# Mutating a nanobody against a bacterial cupin protein

The target is a bacterial (S)-ureidoglycine aminohydrolase cupin domain-containing protein. The site is a patch of β-strands and neighbouring loops, and the binder is a 119-residue nanobody. Every structure and outcome described here is a computational prediction, not a measurement.

Target sequence: MIDLSVFTALSGIDLGQLKDKPTTLNPGQQEAAHSLWTSPDGVLEIGLWECTPGQFTADRSAAAEFCYFLEGRIVMTHLDGTKKTLGPGDAIMLPKGWKGTWEIQEHTRKIFVFFEG

Starting nanobody: DVQLVESGGGLVQAGGSLRLSCAASGFTYDEYYDYWGRQAPGKGREWVSGIDLIRGETAYASSVKGRFTISRDNAKNTLYLQMNNLKPEDTALYYCARRVLHTPALDYWGQGTQVTVSS

Backbone model:
């Protein structure tokens, strides 16, 4: 039987308690996340994430990530120094192997898809 | 200290059945994807079956579909693999694994339990 998963009011979903961001470069930065869906074979995850202002390092060696931003303002810096600025309504595809930093300039919320593929 | 401990392996004749168990302990509250894998001698690891703890959906590798059934008892914090109609090619070290969701590729593995299927 095919059962359709529907996700509504994404900006308002309670993501649970904020926790310290382990990879932060600015002590006190916090994040929360909540998984919305996983594929039955475990290769794909859809979830929500939020983060307070600050910078952190990120490593996508294990999985690619698609991000669509619902709130906030983000500057991502790739290892080669290239910068991308993102805000509400913007999306980015971080290919498997991507490494860099994120600067969260305003409280930020995204929907993401991790793909191990 | 997190721990995954498999049991239920052994020697069985072709056509037989075994039920594997994986007891999880020491995990703090979080969201997980649990799965079984196996590794035959001289081969790489093969994903066998997984279960989504959010919705309870299950999936199987094509080589075991229809013969194996994954299940979970939340009260006992235990993952099971019922293996029916076993074949010699099912011979492998079977391990359970737990992936912490919303973190890239953070997986925990058990030490494994040997399953040997004789002709």
């Amino acid at each position: 039987m095919i059962d359709l998963s529907v996700f509504t009011a994404l900006s308002g979903i309670d993501l649970g308690q904020l926790k310290d961001k382990p990879t932060t470069l600015n002590p006190g930065q916090q994040e929360a996340a909540h998984s919305l869906w996983t594929s039955p074979d475990g290769v794909l995850e859809i979830g929500l994430w939020e983060c307070t202002p600050g910078q952190f390092t990120a490593d996508r060696s294990a999985a690619a990530e698609f991000c669509y931003f619902l709130e906030g303002r983000i500057v991502m810096t790739h290892l080669d120094g290239t910068k991308k600025t993102l805000g509400p309504g913007d999306a980015i595809m971080l290919p498997k192997g991507w490494k860099g930093t994120w600067e969260i300039q305003e409280h930020t919320r995204k929907i993401f898809v991790f793909f191990e593929g | 200290d997190v721990q995954l401990v498999e049991s239920g392996g052994g020697l069985v004749q072709a056509g037989g059945s075994l039920r594997l168990s994986c007891a999880a302990s020491g995990f703090t509250y979080d969201e997980y994807y649990d799965y079984w894998g196996r590794q035959a001698p001289g081969k790489g690891r093969e994903w066998v079956s997984g279960i989504d703890l959010i919705r309870g959906e299950t999936a199987y590798a094509s080589s075991v579909k229809g013969r194996f059934t994954i299940s979970r008892d939340n009260a006992k914090n235990t993952l099971y693999l019922q293996m029916n109609n076993l074949k010699p090619e099912d011979t492998a070290l079977y391990y359970c694994a737990r992936r912490v969701l919303h973190t890239p590729a953070l997986d925990y593995w058990g030490q494994g339990t040997q399953v040997t299927v004789s002709s």

Numbering runs sequentially along each chain, without an antibody scheme. In the starting model, the nanobody's CDR3 lies across the strands, with Leu101 against target Ser35, Thr38 and Glu45, and Pro104 against target Phe114. From CDR1, Glu31 hydrogen-bonds to target His34 and the Ser35 backbone. Nanobody Tyr33, Trp47 and Ala59 gather around the target loop running from Pro40 to Gly42.

Each mutant is made from, and compared with, the parent sequence, meaning the best design up to that point.

## 1. G50T/R55N/T103L

The triple mutant G50T/R55N/T103L ranks far lower than the starting nanobody. All three original residues make only glancing contact with the target: Gly50 with Pro40, Arg55 with Ser5 and Trp37, and Thr103 with Phe114. The mutant cannot be placed reliably on the target, and these light contacts do not tell us which mutation is responsible.

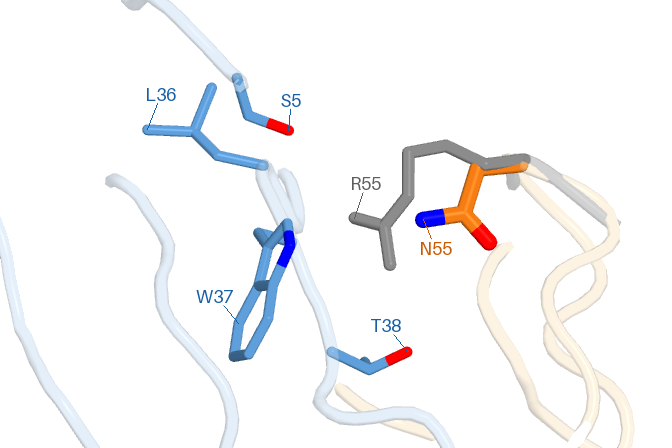
R55N overlaid on the parent's pose, with the old side chain in gray, the new one in orange, and target Ser5, Leu36, Trp37 and Thr38 in blue. These views use one predicted model apiece and draw its polar contacts as dashes; the discussion ignores those that don't recur across predictions.

## 2. A105G

A105G, in CDR3, is predicted to boost binding and joins the parent sequence. Ala105 rests on target Ala62, whereas glycine only grazes Ala62 and Glu116, and the neighbouring nanobody Pro104 gains contact with target Ala63. Removing the methyl group may give CDR3 the room or backbone freedom to settle against this target loop.

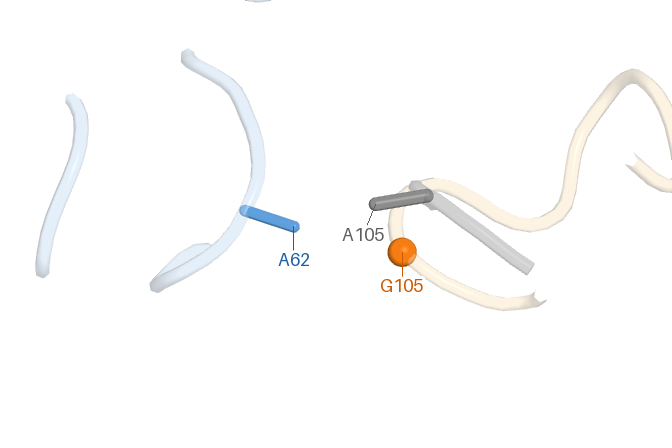
A105G beside target Ala62.

## 3. R55S/T58Q/L101M

With R55S/T58Q/L101M, the modelled interaction gets much weaker. In the parent, Arg55 leans on target Trp37, Thr58 brushes target Pro40, and Leu101 sits among target Ser35, Thr38 and Glu45. No dependable pose emerges for the mutant. A flexible methionine might fill that spot less well than a branched leucine, but its effect cannot be separated from the CDR2 changes.

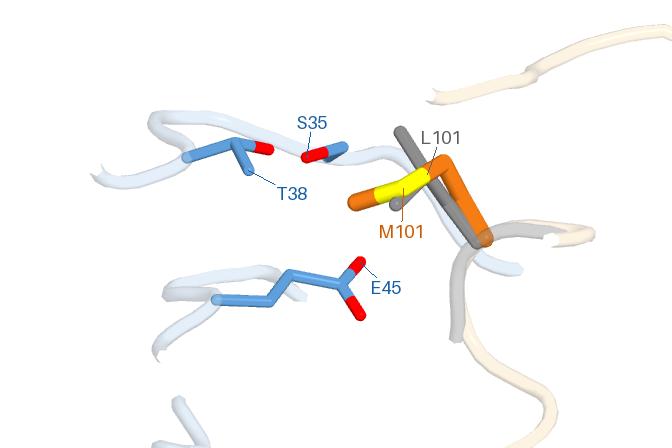
L101M with target Ser35, Thr38 and Glu45.

## 4. G50N

G50N alone is expected to make a far weaker binder. Gly50 of CDR2 lies just within reach of target Pro40, and the asparagine mutant has no well-defined placement. There is probably little room for a side chain where that loop meets the nanobody, which would also fit the result with threonine in mutant 1.

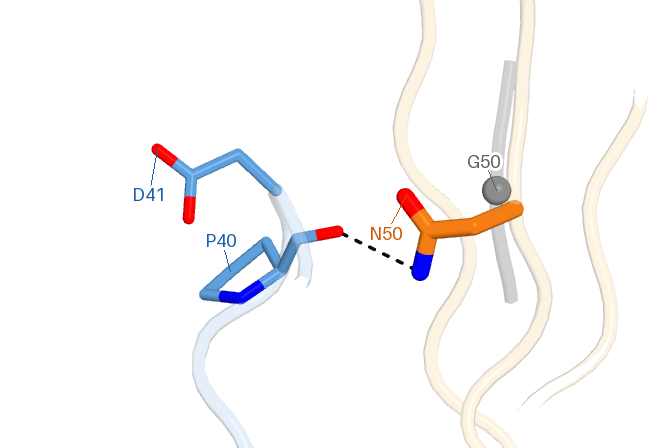
G50N next to target Pro40 and Asp41.

## 5. L101N

L101N ranks lower than the parent sequence. The asparagine stays against target Ser35 and Glu45 and even hydrogen-bonds to Ser35, but it gives up leucine's contact with Thr38. These polar target residues also present carbon surfaces, and covering them with leucine appears to be worth more than a hydrogen bond that must compete with water.

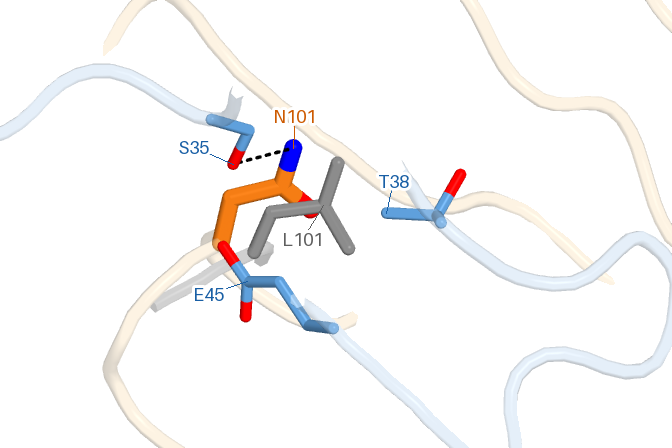
L101N among target Ser35, Thr38 and Glu45.

## 6. R99K

The modelled interaction gets stronger with R99K, which is carried forward. Arg99 of CDR3 forms a salt bridge with target Glu116 and a hydrogen bond to the Gly42 backbone, while lysine keeps only the salt bridge. The charge pairing seems to be the useful part. The slimmer lysine may fit more easily, although the contacts alone do not explain the gain.

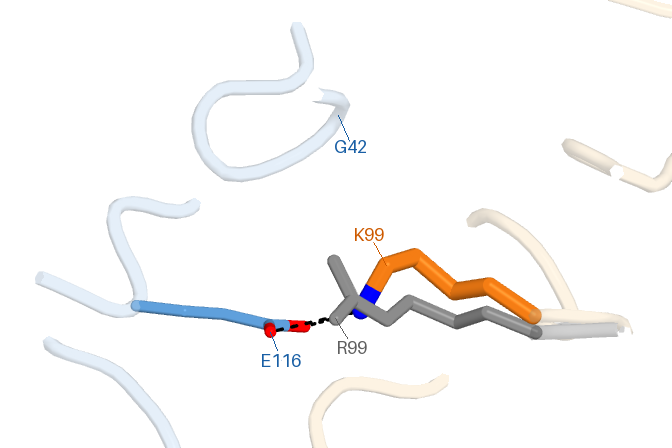
R99K with target Gly42 and Glu116.

## 7. Y29D/D52N/H102A

Y29D/D52N/H102A is predicted to boost binding greatly, and all three mutations enter the parent sequence. In CDR1, residue 29 only skims target Lys19 before and after, but the adjacent nanobody Asp30 gains a salt bridge to that lysine. In CDR2, Asn52 preserves the aspartate's hydrogen bond to target Thr38. In CDR3, Ala102 keeps the backbone hydrogen bond to target Glu45 and meets target Phe112, whereas histidine lay against Ala33. Nanobody Pro104 loses its contact with target Ala63.

The new salt bridge, a methyl group against an aromatic ring, and the removal of a charge at position 52 could each help. Because they arrive together, none can be singled out.

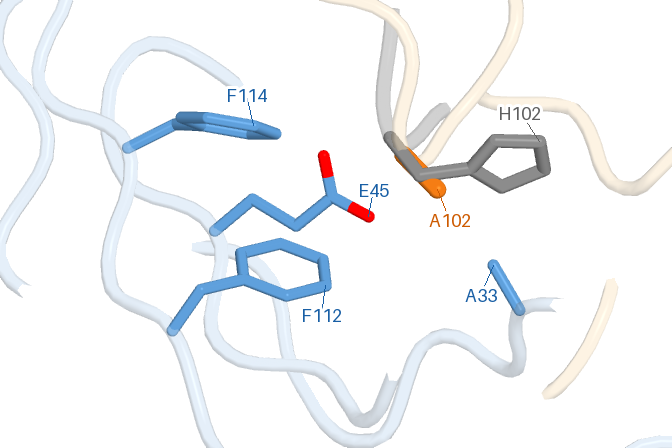
H102A with target Ala33, Glu45, Phe112 and Phe114.

## 8. R55G/A102S/T103I

R55G/A102S/T103I ranks far below the new parent sequence. In that parent, Arg55 hydrogen-bonds to target Ser5 and the Leu36 backbone, Ala102 touches target Phe112, and Thr103 lies at the edge of target Phe114. The mutant's pose is too uncertain to read. A serine hydroxyl may suit the phenylalanine surface poorly, but either of the other changes could contribute.

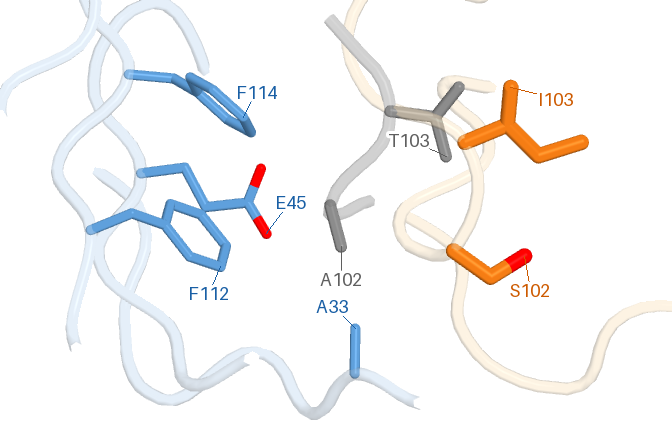
A102S/T103I overlaid on the parent's pose, with target Ala33, Glu45, Phe112 and Phe114.

## 9. D29E

D29E leaves predicted binding essentially unchanged, so the parent keeps Asp29. Either acid makes only marginal contact with target Lys19, suggesting that side-chain length matters little here. Elsewhere, nanobody Ile54 picks up contact with target Ser35, and Pro104 with target Arg60, without a net benefit.

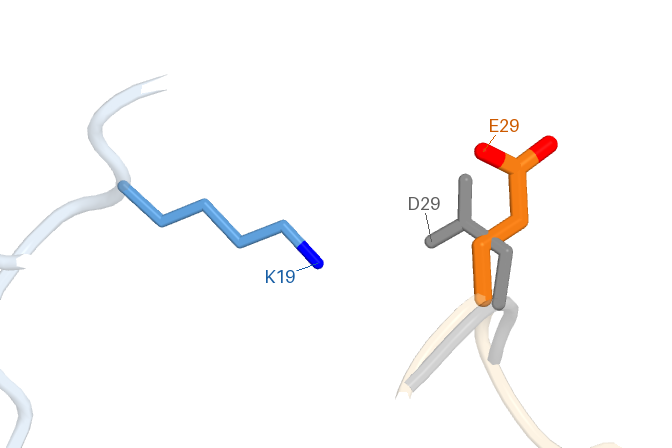
D29E near target Lys19.

## 10. L101G

L101G is predicted to diminish binding sharply. Glycine removes the whole side chain that covers target Ser35, Thr38 and Glu45, and the nanobody no longer docks convincingly. Together with the milder loss for asparagine, this suggests that Leu101 anchors CDR3 on the strands.

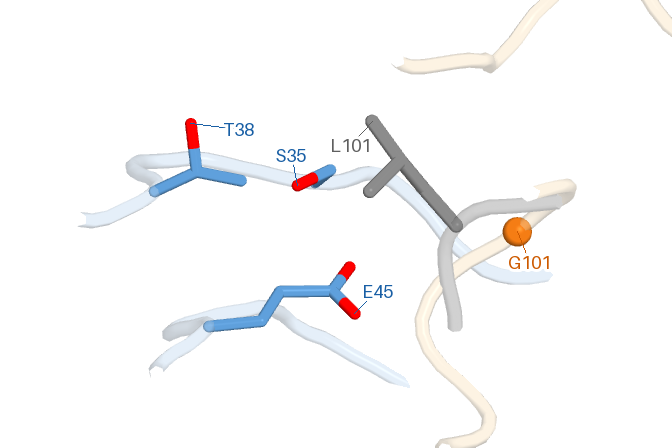
L101G overlaid on the parent's pose, with target Ser35, Thr38 and Glu45.

## 11. K99Y

The K99Y mutant is expected to be a much weaker binder. Lys99 lies along target Gly42 and pairs with Glu116, whereas the tyrosine mutant yields no trustworthy pose. A neutral ring cannot make the salt bridge that both lysine and arginine provide, and its bulk may also crowd the target loop.

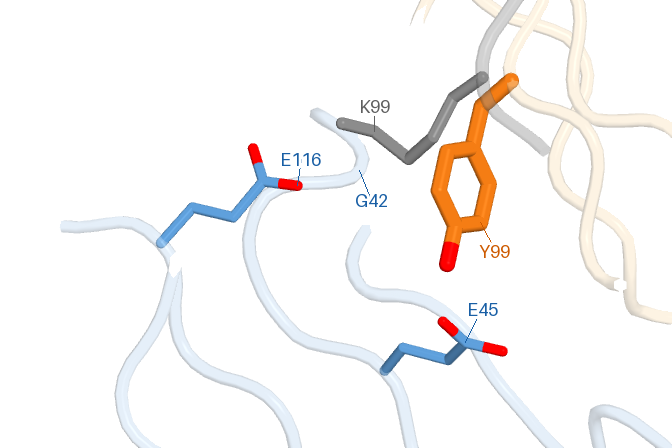
K99Y overlaid on the parent's pose, with target Gly42, Glu45 and Glu116.

## 12. L53D/R55Y/A102G

With L53D/R55Y/A102G, the modelled interaction becomes far weaker. Residue 53 has no persistent target contact in either form. Tyr55 loses arginine's hydrogen bonds and merely brushes target Leu36, while Gly102 retains the backbone bond to target Glu45 but loses Phe112. Nanobody Ile54 gains contact with target Ser35, Leu36 and Trp37, evidently without compensating. Loss of the alanine methyl is a plausible cause, though it is not isolated here.

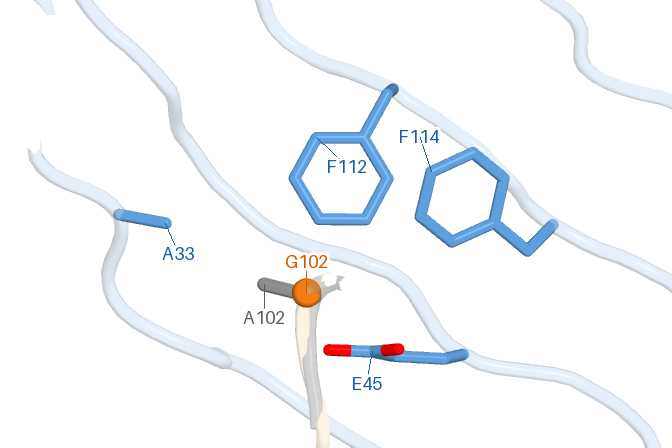
A102G with target Ala33, Glu45, Phe112 and Phe114.

## 13. D30E/R55L/T103H

D30E/R55L/T103H ranks much lower than the parent sequence. Glu30 maintains the salt bridge to target Lys19, but Leu55 trades arginine's hydrogen bonds for faint contact with target Leu36 and Trp37. Residue 103 now grazes the target's Glu31 instead of Phe114, and nanobody Pro104 regains target Ala63. Positions 55 and 103 change their contacts most, making them the likelier sources of the loss.

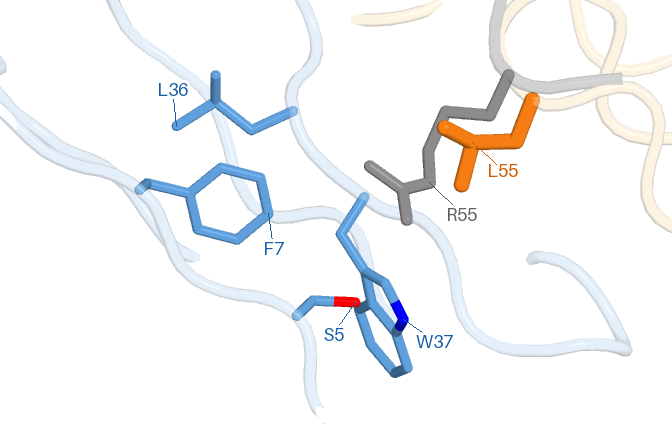
R55L with target Ser5, Phe7, Leu36 and Trp37.

## 14. L101Y

L101Y is predicted to diminish binding severely. Leucine fits against target Ser35, Thr38 and Glu45, but with tyrosine there is no clear docking arrangement. The long, rigid ring is probably too large or the wrong shape, so this position seems to need a particular fit as well as hydrophobic surface.

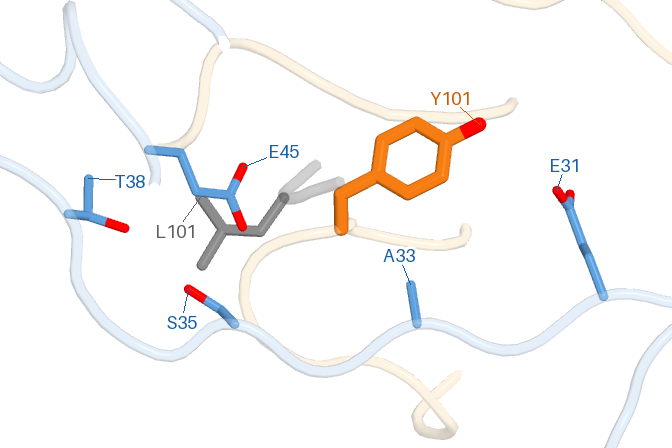
L101Y with target Glu31, Ala33, Ser35, Thr38 and Glu45.

## 15. R55D

R55D ranks about level with the parent sequence, which retains Arg55. The hydrogen bonds to target Ser5 and the Leu36 backbone disappear, and aspartate finds no lasting partner, while nanobody Ile54 gains contact with target Ser35. Since even a charge reversal is tolerated, arginine's contacts look dispensable. The earlier losses involving position 55 therefore more likely reflect the accompanying mutations, or the particular replacement used.

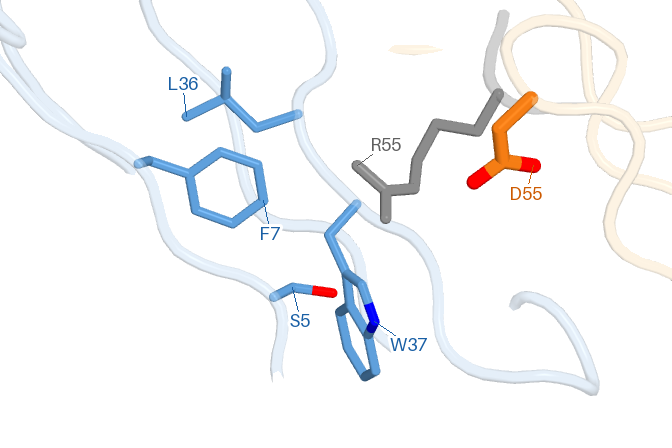
R55D with target Ser5, Phe7, Leu36 and Trp37.

## 16. Y33W/N52Y/L101Y

Y33W/N52Y/L101Y is expected to be a far weaker binder. In the parent, Tyr33 hydrogen-bonds to the target's Pro40 backbone and lies over Asp41 and Gly42, while Asn52 and Leu101 both engage target Thr38. All three side chains grow, and the model cannot settle on a pose. L101Y alone is enough for a large loss, so we learn little about the other two.

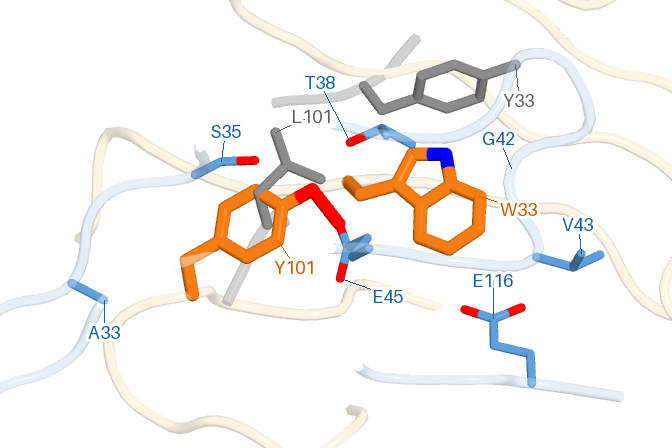
Y33W/L101Y with target Ala33, Ser35, Thr38, Gly42, Val43, Glu45 and Glu116.

## 17. Y33N/A59K/G105L

Y33N/A59K/G105L makes the modelled interaction much weaker, and no reliable complex results. Asparagine removes the Tyr33 ring from the target's Pro40–Gly42 loop, and lysine puts a long, charged chain where Ala59 meets target Pro40. Leucine adds bulk near target Ala62, where glycine already outranks alanine. Any of these could account for the loss.

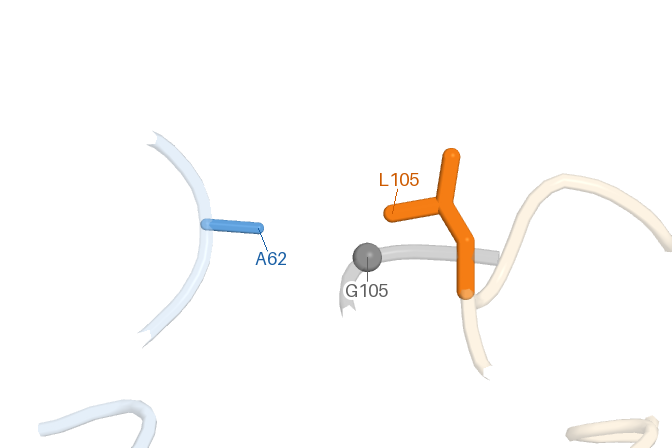
G105L overlaid on the parent's pose, beside target Ala62.

## The best design and what the target wants

The best design is mutant 7, which carries Y29D/D52N/R99K/H102A/A105G relative to the start. It ranks far higher than the starting nanobody, and its interface is predicted with confidence.

Final sequence: DVQLVESGGGLVQAGGSLRLSCAASGFTDDEYYDYWGRQAPGKGREWVSGINLIRGETAYASSVKGRFTISRDNAKNTLYLQMNNLKPEDTALYYCARKVLATPGLDYWGQGTQVTVSS

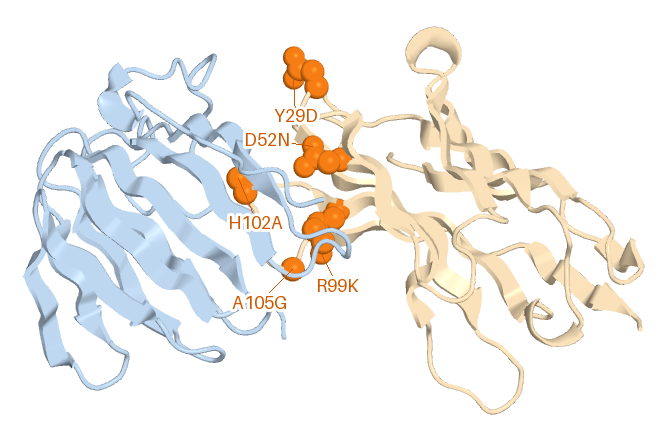
The final complex, with the target in pale blue, the nanobody in pale orange, and side chains that differ from the start as orange spheres.

The predictions favor a CDR3 that fits closely onto the strands. The firmest evidence is for leucine at 101 over target Ser35, Thr38 and Glu45, a positive charge at 99, preferably lysine, facing target Glu116, and glycine at 105 beside target Ala62. Ala102 adds a backbone bond to target Glu45 and contact with Phe112, though its support comes only from combined mutations, and Pro104 covers target Phe114.

Around this core, the favored design places Tyr33, Trp47, Ala59 and Gly50 at the target's Pro40–Gly42 loop. It also pairs nanobody Asp30 with target Lys19, Glu31 with target His34, and Asn52 with target Thr38. Of these positions, only 50 is tested alone. Position 29 accepts either acid, and position 55 accepts aspartate as readily as arginine.

The predictions argue against a tiny, polar or aromatic residue at 101, a neutral ring at 99, and added bulk at 50 or 105. At this site they appear to reward side chains of suitable size and charge more than extra hydrogen bonds.